Client: The target is a transcription regulator PadR N-terminal domain-containing protein from Halobacteriales.

Target sequence: MAATDQKGNRIKDIEPAVDDGELTRFQWTILYLLAREDGCSEYGLGIKRALEAYYGEEVNHGRLYPNLDQLVEMGYVEKEQLDKRTNLYQLTDEGKDLLRADAARCKRIADGLGGER

Starting nanobody, numbered sequentially: QVQLQESGGGLVQPGGSLRLSCAASGFTDDTFAMSWVRQAPGEGREWVSDILLESDYTFYADSVKGRFTIARDNVKNTLYLLMDSLKSDDTAVYYCARIGTDGDDPDNYYYDHWGQGTQVTVSS

Folding the sequences together gives this model.
């Protein structure tokens, strides 16, 4: 007998969820912005400016860099010091896989809305 | 002591051009980047452009891409903003600013010095 959810719908065999419940929207946005860059990488200052354009407001270093460090610790971003003044941040294969899983989830949802698009 | 002095502002018609200069003195080797920031009357400061001093990489706000060019002359310690195709929305006081770091950590940087500003007015 299959279990049911709050609405009485049968709960299907569930693929392991993308663990996106631990990422903030800000962290997801960093991953999306990196994915748009050549080589999926960008300098810290470049990421700051891209976020500021996205949000339409200043993003200070006290918010940005702890979030970048968390993404590095989670294994979704890697950090390379290019010189004394410059860090480069790059999506890892795990970070790219996370984005691909999110895109697949969004596609399944969109296909369920009907229509051809 | 670090000092920044802007010049080159003025009144210009839409579609016109200006070159702003920022004379810099008293810099140490810890300067990470230089920036242009502008402030229109009654508004907050709006970032315009950066140049990284080690690599000469540049960044531009979307509102100015393709119209403005940041450049510097290392011999004269002078930062420039070349502004073409000016629009009324570009009317503002333009400041140059220094981004420094606290030692060897390239992620620990902040605006630490500002010029006094130069007025740019774009009107028909």
């Amino acid at each position: 007998m299959a279990a049911t959810d709050q609405k009485g719908n049968r709960i299907k065999d569930i693929e392991p969820a993308v663990d996106d419940g631990e990422l903030t929207r800000f962290q997801w946005t960093i991953l999306y912005l990196l994915a748009r860059e050549d080589g999926c990488s960008e300098y810290g200052l470049g990421i700051k400016r891209a976020l500021e354009a996205y949000y339409g407001e200043e993003v200070n270093h006290g918010r940005l860099y702890p979030n970048l460090d968390q993404l590095v610790e989670m294994g979704y971003v890697e950090k390379e010091q290019l010189d004394k003044r410059t860090n480069l941040y790059q999506l890892t294969d795990e970070g790219k896989d996370l984005l691909r899983a999110d895109a697949a989830r969004c596609k399944r949802i969109a296909d369920g809305l009907g229509g051809e698009r | 002591q670090v000092q920044l002095q802007e010049s080159g502002g003025g009144l210009v018609q839409p579609g016109g051009s200006l070159r702003l200069s920022c004379a810099a003195s008293g810099f140490t080797d810890d300067t990470f980047a230089m920036s242009w920031v502008r402030q229109a009357p009654g508004e907050g400061r709006e970032w315009v452009s950066d140049i990284l001093l080690e690599s000469d990489y540049t960044f531009y706000a979307d509102s100015v891409k393709g119209r403005f060019t940041i450049a510097r002359d290392n011999v004269k310690n002078t930062l420039y903003l070349l502004m073409d195709s000016l629009k009324s929305d570009d009317t503002a006081v333009y400041y140059c600013a220094r981004i420094g770091t606290d030692g060897d950590d390239p992620d620990n940087y902040y605006y630490d010095h500002w010029g006094q500003g130069t007025q740019v007015t774009v009107s028909s």

Consultant: All structures and binding effects here are computed predictions, not measurements.

Client: The first round is Ser55Asn, at a CDR2 serine with no lasting target contact. Does it confer improved recognition?

Consultant: Yes, predicted recognition improves. Asn55 hydrogen-bonds to target Tyr43, probably because its amide reaches farther than serine's hydroxyl. This variant becomes the template, the running best on which replacements are made.

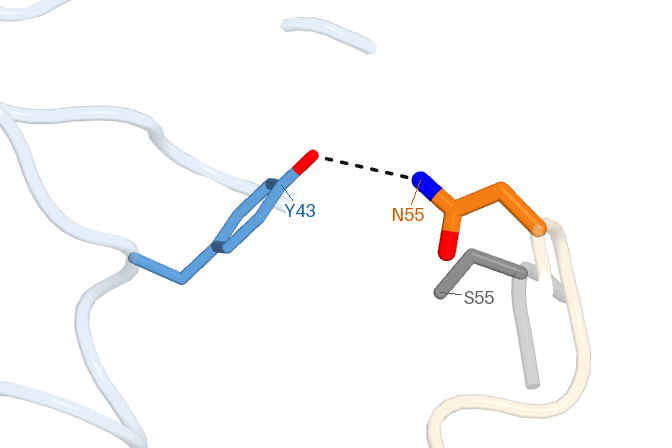
Ser55Asn, with the old side chain gray, the new one orange and target Tyr43 blue. In every panel, a dashed line is a polar contact in that particular model; the discussion ignores those that don't recur across predictions.

Client: CDR2's Tyr57 rests against target Tyr43. True or false: Tyr57Phe would cost some binding.

Consultant: True, binding is predicted to drop, so Tyr57 stays. The hydroxyl seems to matter, but without a reliable model of this complex its role is unclear.

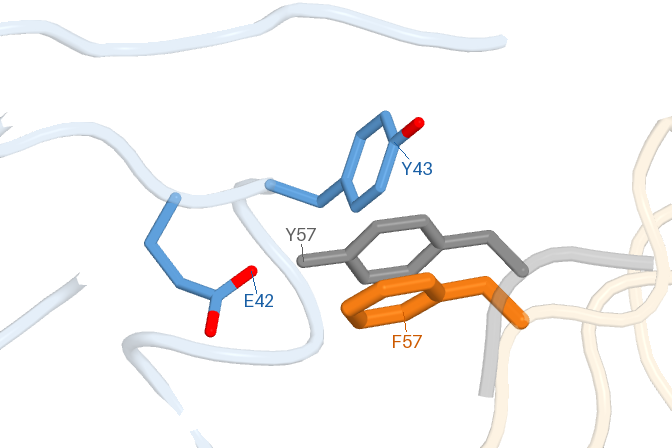
Tyr57Phe with target Glu42 and Tyr43.

Client: CDR2's Phe59 lies against target Glu42, Tyr43, Leu45 and Gly46. Weaker or stronger with Phe59Leu?

Consultant: Neither, as modelled. The binder sits differently, with Leu59 against target Asp69 and Glu73, so leucine may not be doing the ring's job. Phe59 stays.

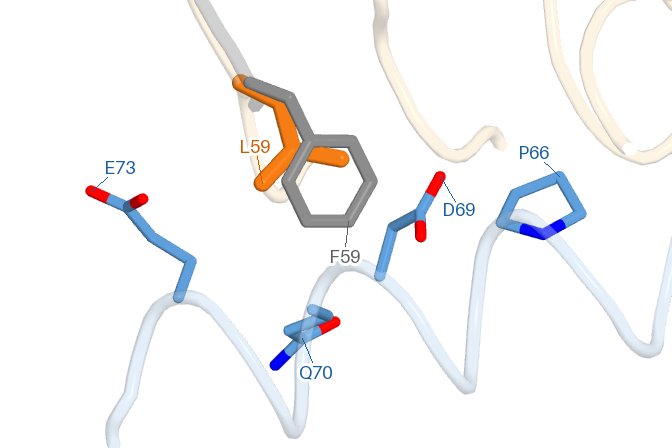
Phe59Leu, with the old binder overlaid on the new pose, near target Asp69 and Glu73.

Client: CDR3's Asp105 grazes target His61. Does Asp105Trp improve recognition?

Consultant: No; predicted recognition is about the same. The large ring finds no steady partner, and binder Thr31 loses its backbone hydrogen bond to target Arg85. The template stands.

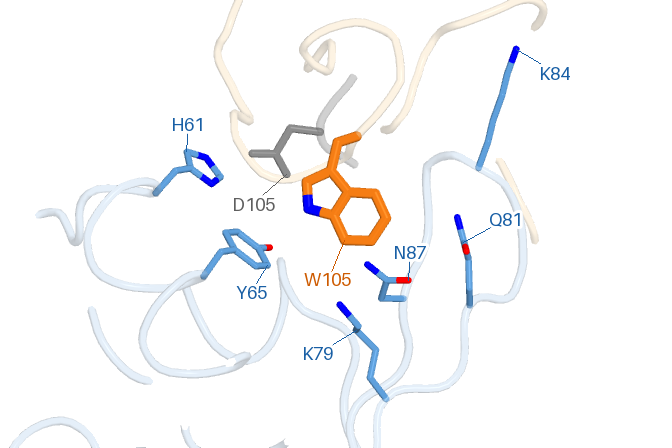
Asp105Trp with target residues including His61, Tyr65 and Lys79.

Client: CDR2's Glu54 forms a salt bridge with target Arg85 but sits near the target's negative Asp83. True or false: Glu54Ser would cost binding.

Consultant: False; it gains predicted binding and joins the template. Ser54 hydrogen-bonds to target Asp83 and Thr86. Trading repulsion for these bonds apparently outweighs losing the salt bridge and binder Thr31's backbone bond.

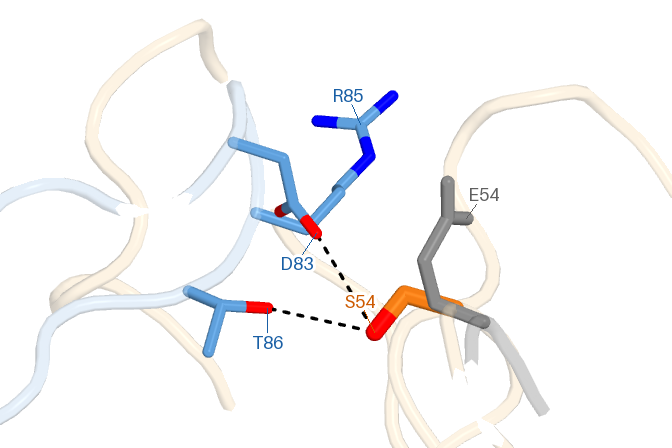
Glu54Ser with target Asp83, Arg85 and Thr86.

Client: CDR3's Tyr111 hydrogen-bonds to target Arg49. Weaker or stronger with Tyr111Pro?

Consultant: Neither, by prediction. Proline makes no lasting contact, suggesting that this template can spare the bond. Tyr111 is kept.

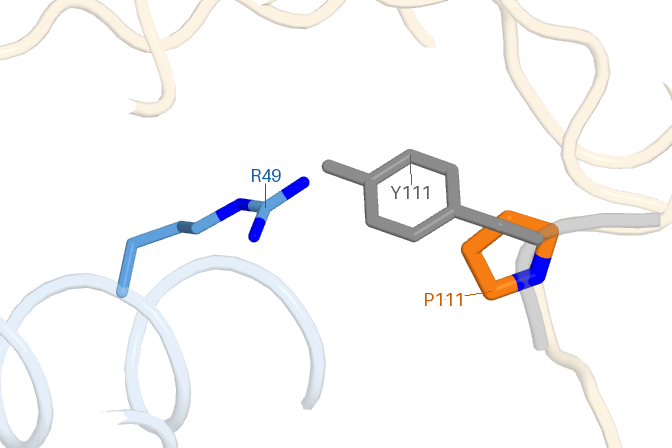
Tyr111Pro with target Arg49.

Client: CDR3's Pro106 leans on target Arg85. Does Pro106Asn improve recognition?

Consultant: No; modelled recognition is essentially unaffected. Asparagine only brushes target Gln81, Lys84, Arg85 and Asn87, perhaps just offsetting the lost packing. Pro106 stays.

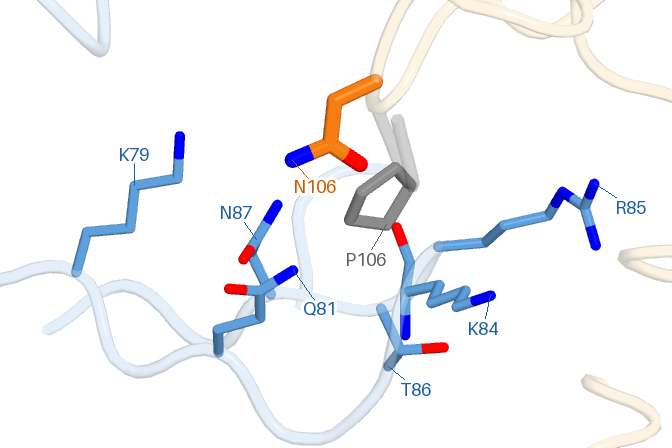
Pro106Asn with target residues including Gln81, Lys84, Arg85 and Asn87.

Client: CDR3's Asn108 hydrogen-bonds to target His61. True or false: Asn108Tyr would cost binding.

Consultant: False; predicted binding is retained. Tyrosine packs against that histidine instead, apparently an even trade. The template is unchanged.

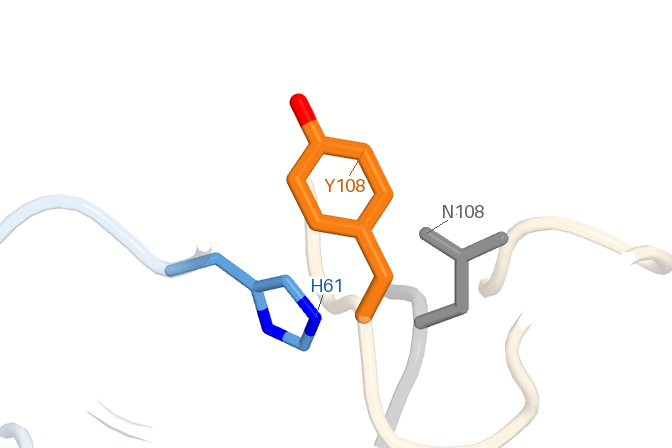
Asn108Tyr with target His61.

Client: CDR2's Asp50 touches target Leu45 and forms a salt bridge with target Arg49. Weaker or stronger with Asp50Tyr?

Consultant: Far weaker, by prediction, and the binder cannot be placed reliably. Tyrosine removes the charge pairing and may crowd the site. Asp50 stays.

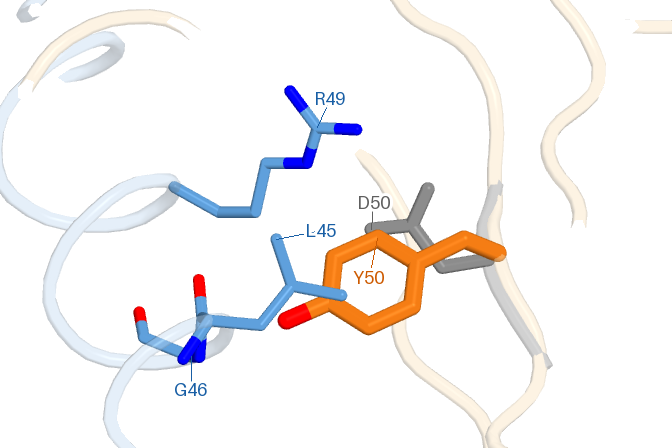
Asp50Tyr, overlaid on the earlier design's pose, with target Leu45, Gly46 and Arg49.

Client: CDR3's Asp105 now has no steady contact. Does Asp105His confer improved recognition?

Consultant: Yes, computed recognition improves, and the template takes it. His105 packs against target Tyr65 and hydrogen-bonds to target Asp69, while binder Asp107 gains packing against target Tyr89. Since tryptophan brings no gain on an earlier template, a compact polar ring probably matters beyond simply removing the charge.

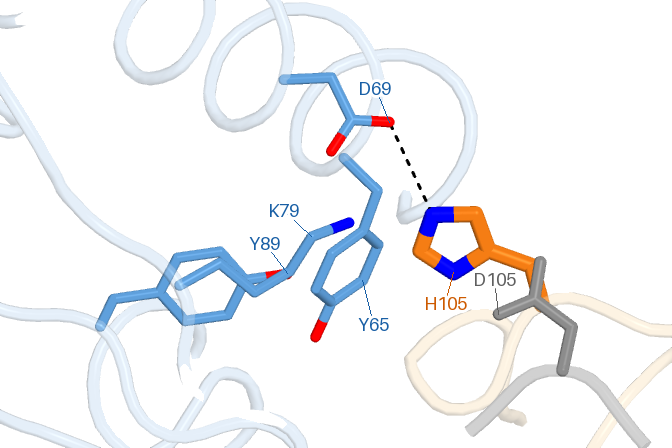
Asp105His with target Tyr65, Asp69, Lys79 and Tyr89.

Client: CDR3's Tyr109 nestles against target Leu45 and Tyr65 and hydrogen-bonds to that leucine's backbone. True or false: Tyr109Arg would cost binding.

Consultant: False; it gains predicted binding and is carried forward. Arg109 only grazes target His61, but the binder shifts. Its Phe59 gains packing against target Glu42, its Ile99 meets target Leu45, and its Asp102 hydrogen-bonds to target Gly44's backbone. Meanwhile, its Pro106 leaves target Arg85, and its Asp107 loses bonds to target Asn87 and Tyr89. The benefit probably comes from this rearrangement.

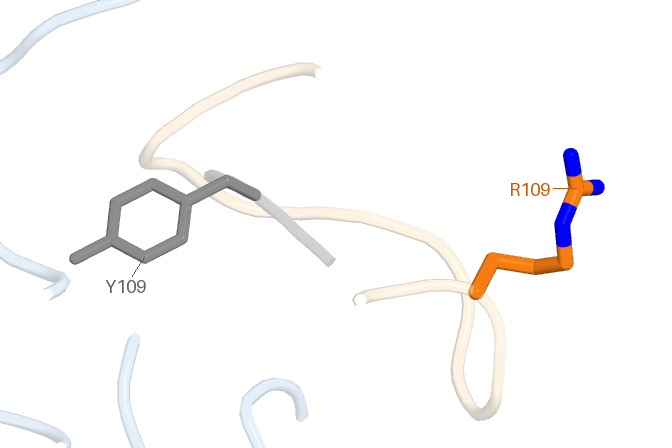
Tyr109Arg, with the old binder overlaid on the new pose and no target residue near enough to draw.

Client: CDR1's Phe32 contacts target Leu45, Arg85 and Thr86. Weaker or stronger with Phe32Ala?

Consultant: Neither, as modelled. Alanine scarcely reaches target Arg85, and the binder shifts, its Asp102 leaving target Gly44. New contacts may compensate, including binder Leu52 with target Leu45 and binder Ser54 with target Asp83. Phe32 stays.

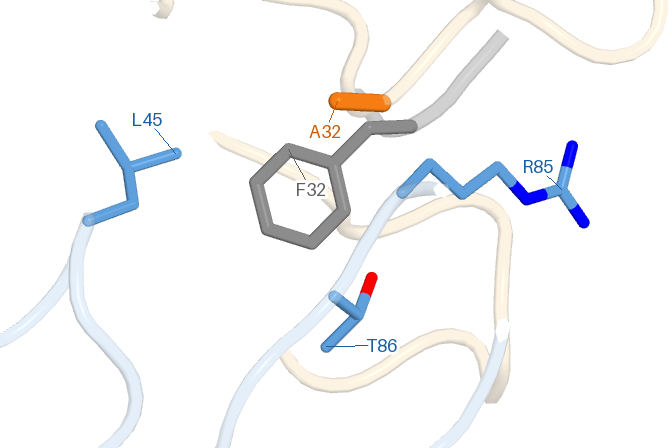
Phe32Ala with target Leu45, Arg85 and Thr86.

Client: CDR3's Asn108 now only skims target His61. Does Asn108Tyr improve recognition on this template?

Consultant: No, predicted recognition worsens greatly, so Asn108 stays. Tyrosine finds no steady partner, and binder Asp30, Phe32 and Ile99 each lose a contact. The same replacement is neutral on the earlier template, so the rearranged loop may accommodate the ring less readily.

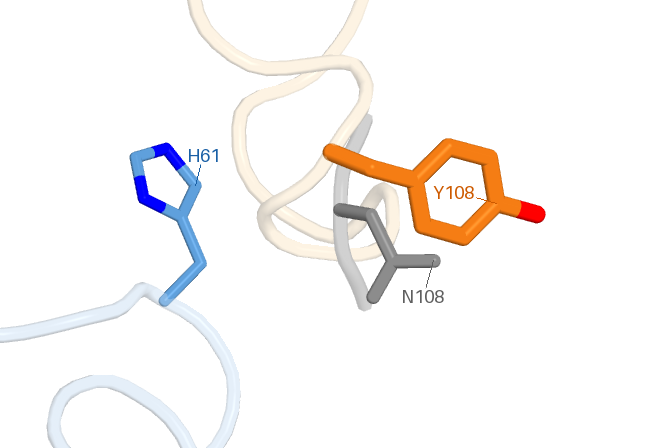
Asn108Tyr with target His61.

Client: CDR3's Pro106 now lacks a lasting contact. True or false: Pro106Glu would cost binding.

Consultant: True, much of the predicted binding is lost, and Pro106 stays. Glutamate makes no steady contact either, so contacts don't explain it. Added charge or altered loop shape could be responsible, although the earlier template tolerates asparagine here.

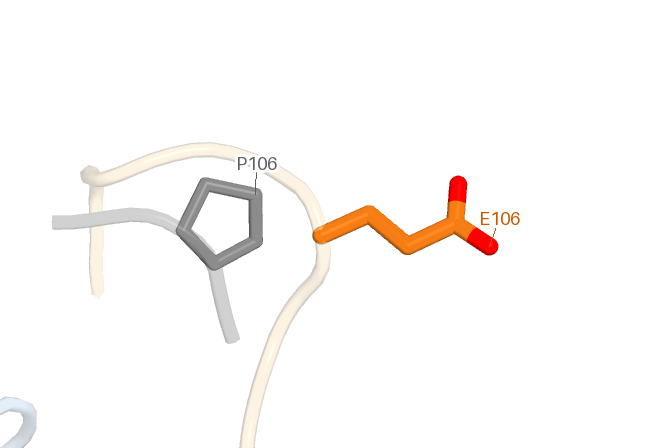
Pro106Glu, with the old binder overlaid on the new pose and no target residue near enough to draw.

Client: CDR3's Tyr111 still hydrogen-bonds to target Arg49. Weaker or stronger with Tyr111Phe?

Consultant: Weaker, by prediction, so Tyr111 stays. Lacking the hydroxyl, the ring merely brushes that arginine. Proline loses the same bond harmlessly in an earlier round, so its value may depend on the template.

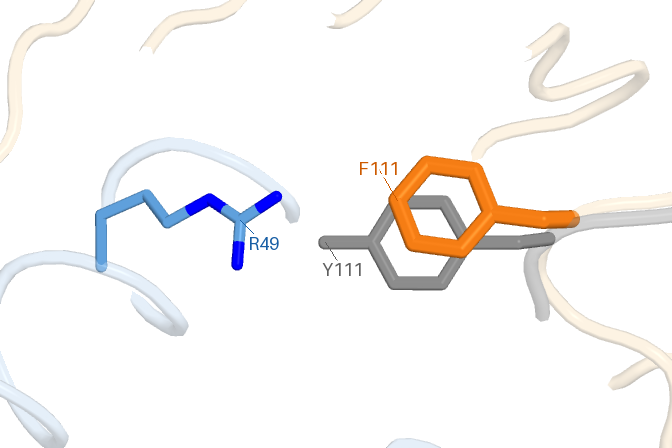
Tyr111Phe with target Arg49.

Client: CDR3's Asp104 lightly touches target Tyr65 and Pro66. Does Asp104Ser improve recognition?

Consultant: No, modelled recognition worsens, and Asp104 stays. Serine has no steady partner, and binder Asp102 loses its hold on target Gly44, despite new contacts from binder Thr31, Leu52 and Ser54. Asp104 may help position the loop.

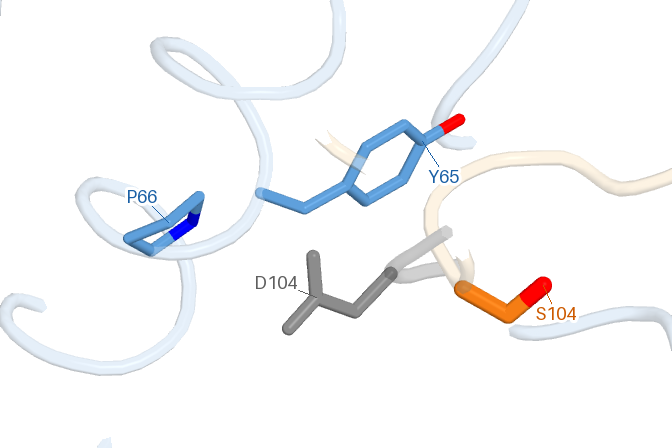
Asp104Ser with target Tyr65 and Pro66.

Client: Which design ranks best overall?

Consultant: Glu54Ser/Ser55Asn/Asp105His/Tyr109Arg, which is predicted to bind far better than the start and has a confidently modelled interface.

Its sequence: QVQLQESGGGLVQPGGSLRLSCAASGFTDDTFAMSWVRQAPGEGREWVSDILLSNDYTFYADSVKGRFTIARDNVKNTLYLLMDSLKSDDTAVYYCARIGTDGDHPDNRYYDHWGQGTQVTVSS

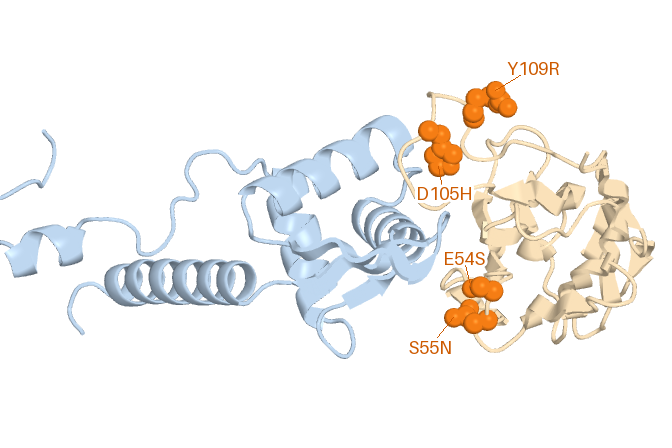
The final complex, with the target pale blue, the binder pale orange and side chains differing from the start as orange spheres.

Client: What does this target want from a binder?

Consultant: The predictions favor hydrophobic and aromatic side chains around target Leu45, supplied by binder Phe32, Phe59, Ile99 and Tyr110, though Phe32 appears dispensable. Target Arg49 suits an acid at binder position 50, supported by the binder's framework Trp47 and Tyr111's hydroxyl. Target Tyr43 takes packing from binder Leu52 and Tyr57, plus a hydrogen bond from an amide at 55. Near target Asp83, a small, neutral, polar residue at binder position 54 is preferred to an acid.

Binder Asp30, Thr101 and Asp102 hydrogen-bond to target Arg85, and Asp102 also bonds to target Gly44, Leu45, Tyr65 and Asn87, though no replacement tests these three positions. In CDR3, the predictions favor histidine at 105, which ends up against target His61, and arginine at 109, which seems to act indirectly.

They disfavor a bulky neutral ring at binder position 50 and removing Tyr57's hydroxyl. On the final template they also disfavor Tyr111Phe, Asp104Ser, Pro106Glu and Asn108Tyr. The last three positions hardly touch the target, so sparse contact does not make a loop residue safe to replace, especially once the binder has shifted.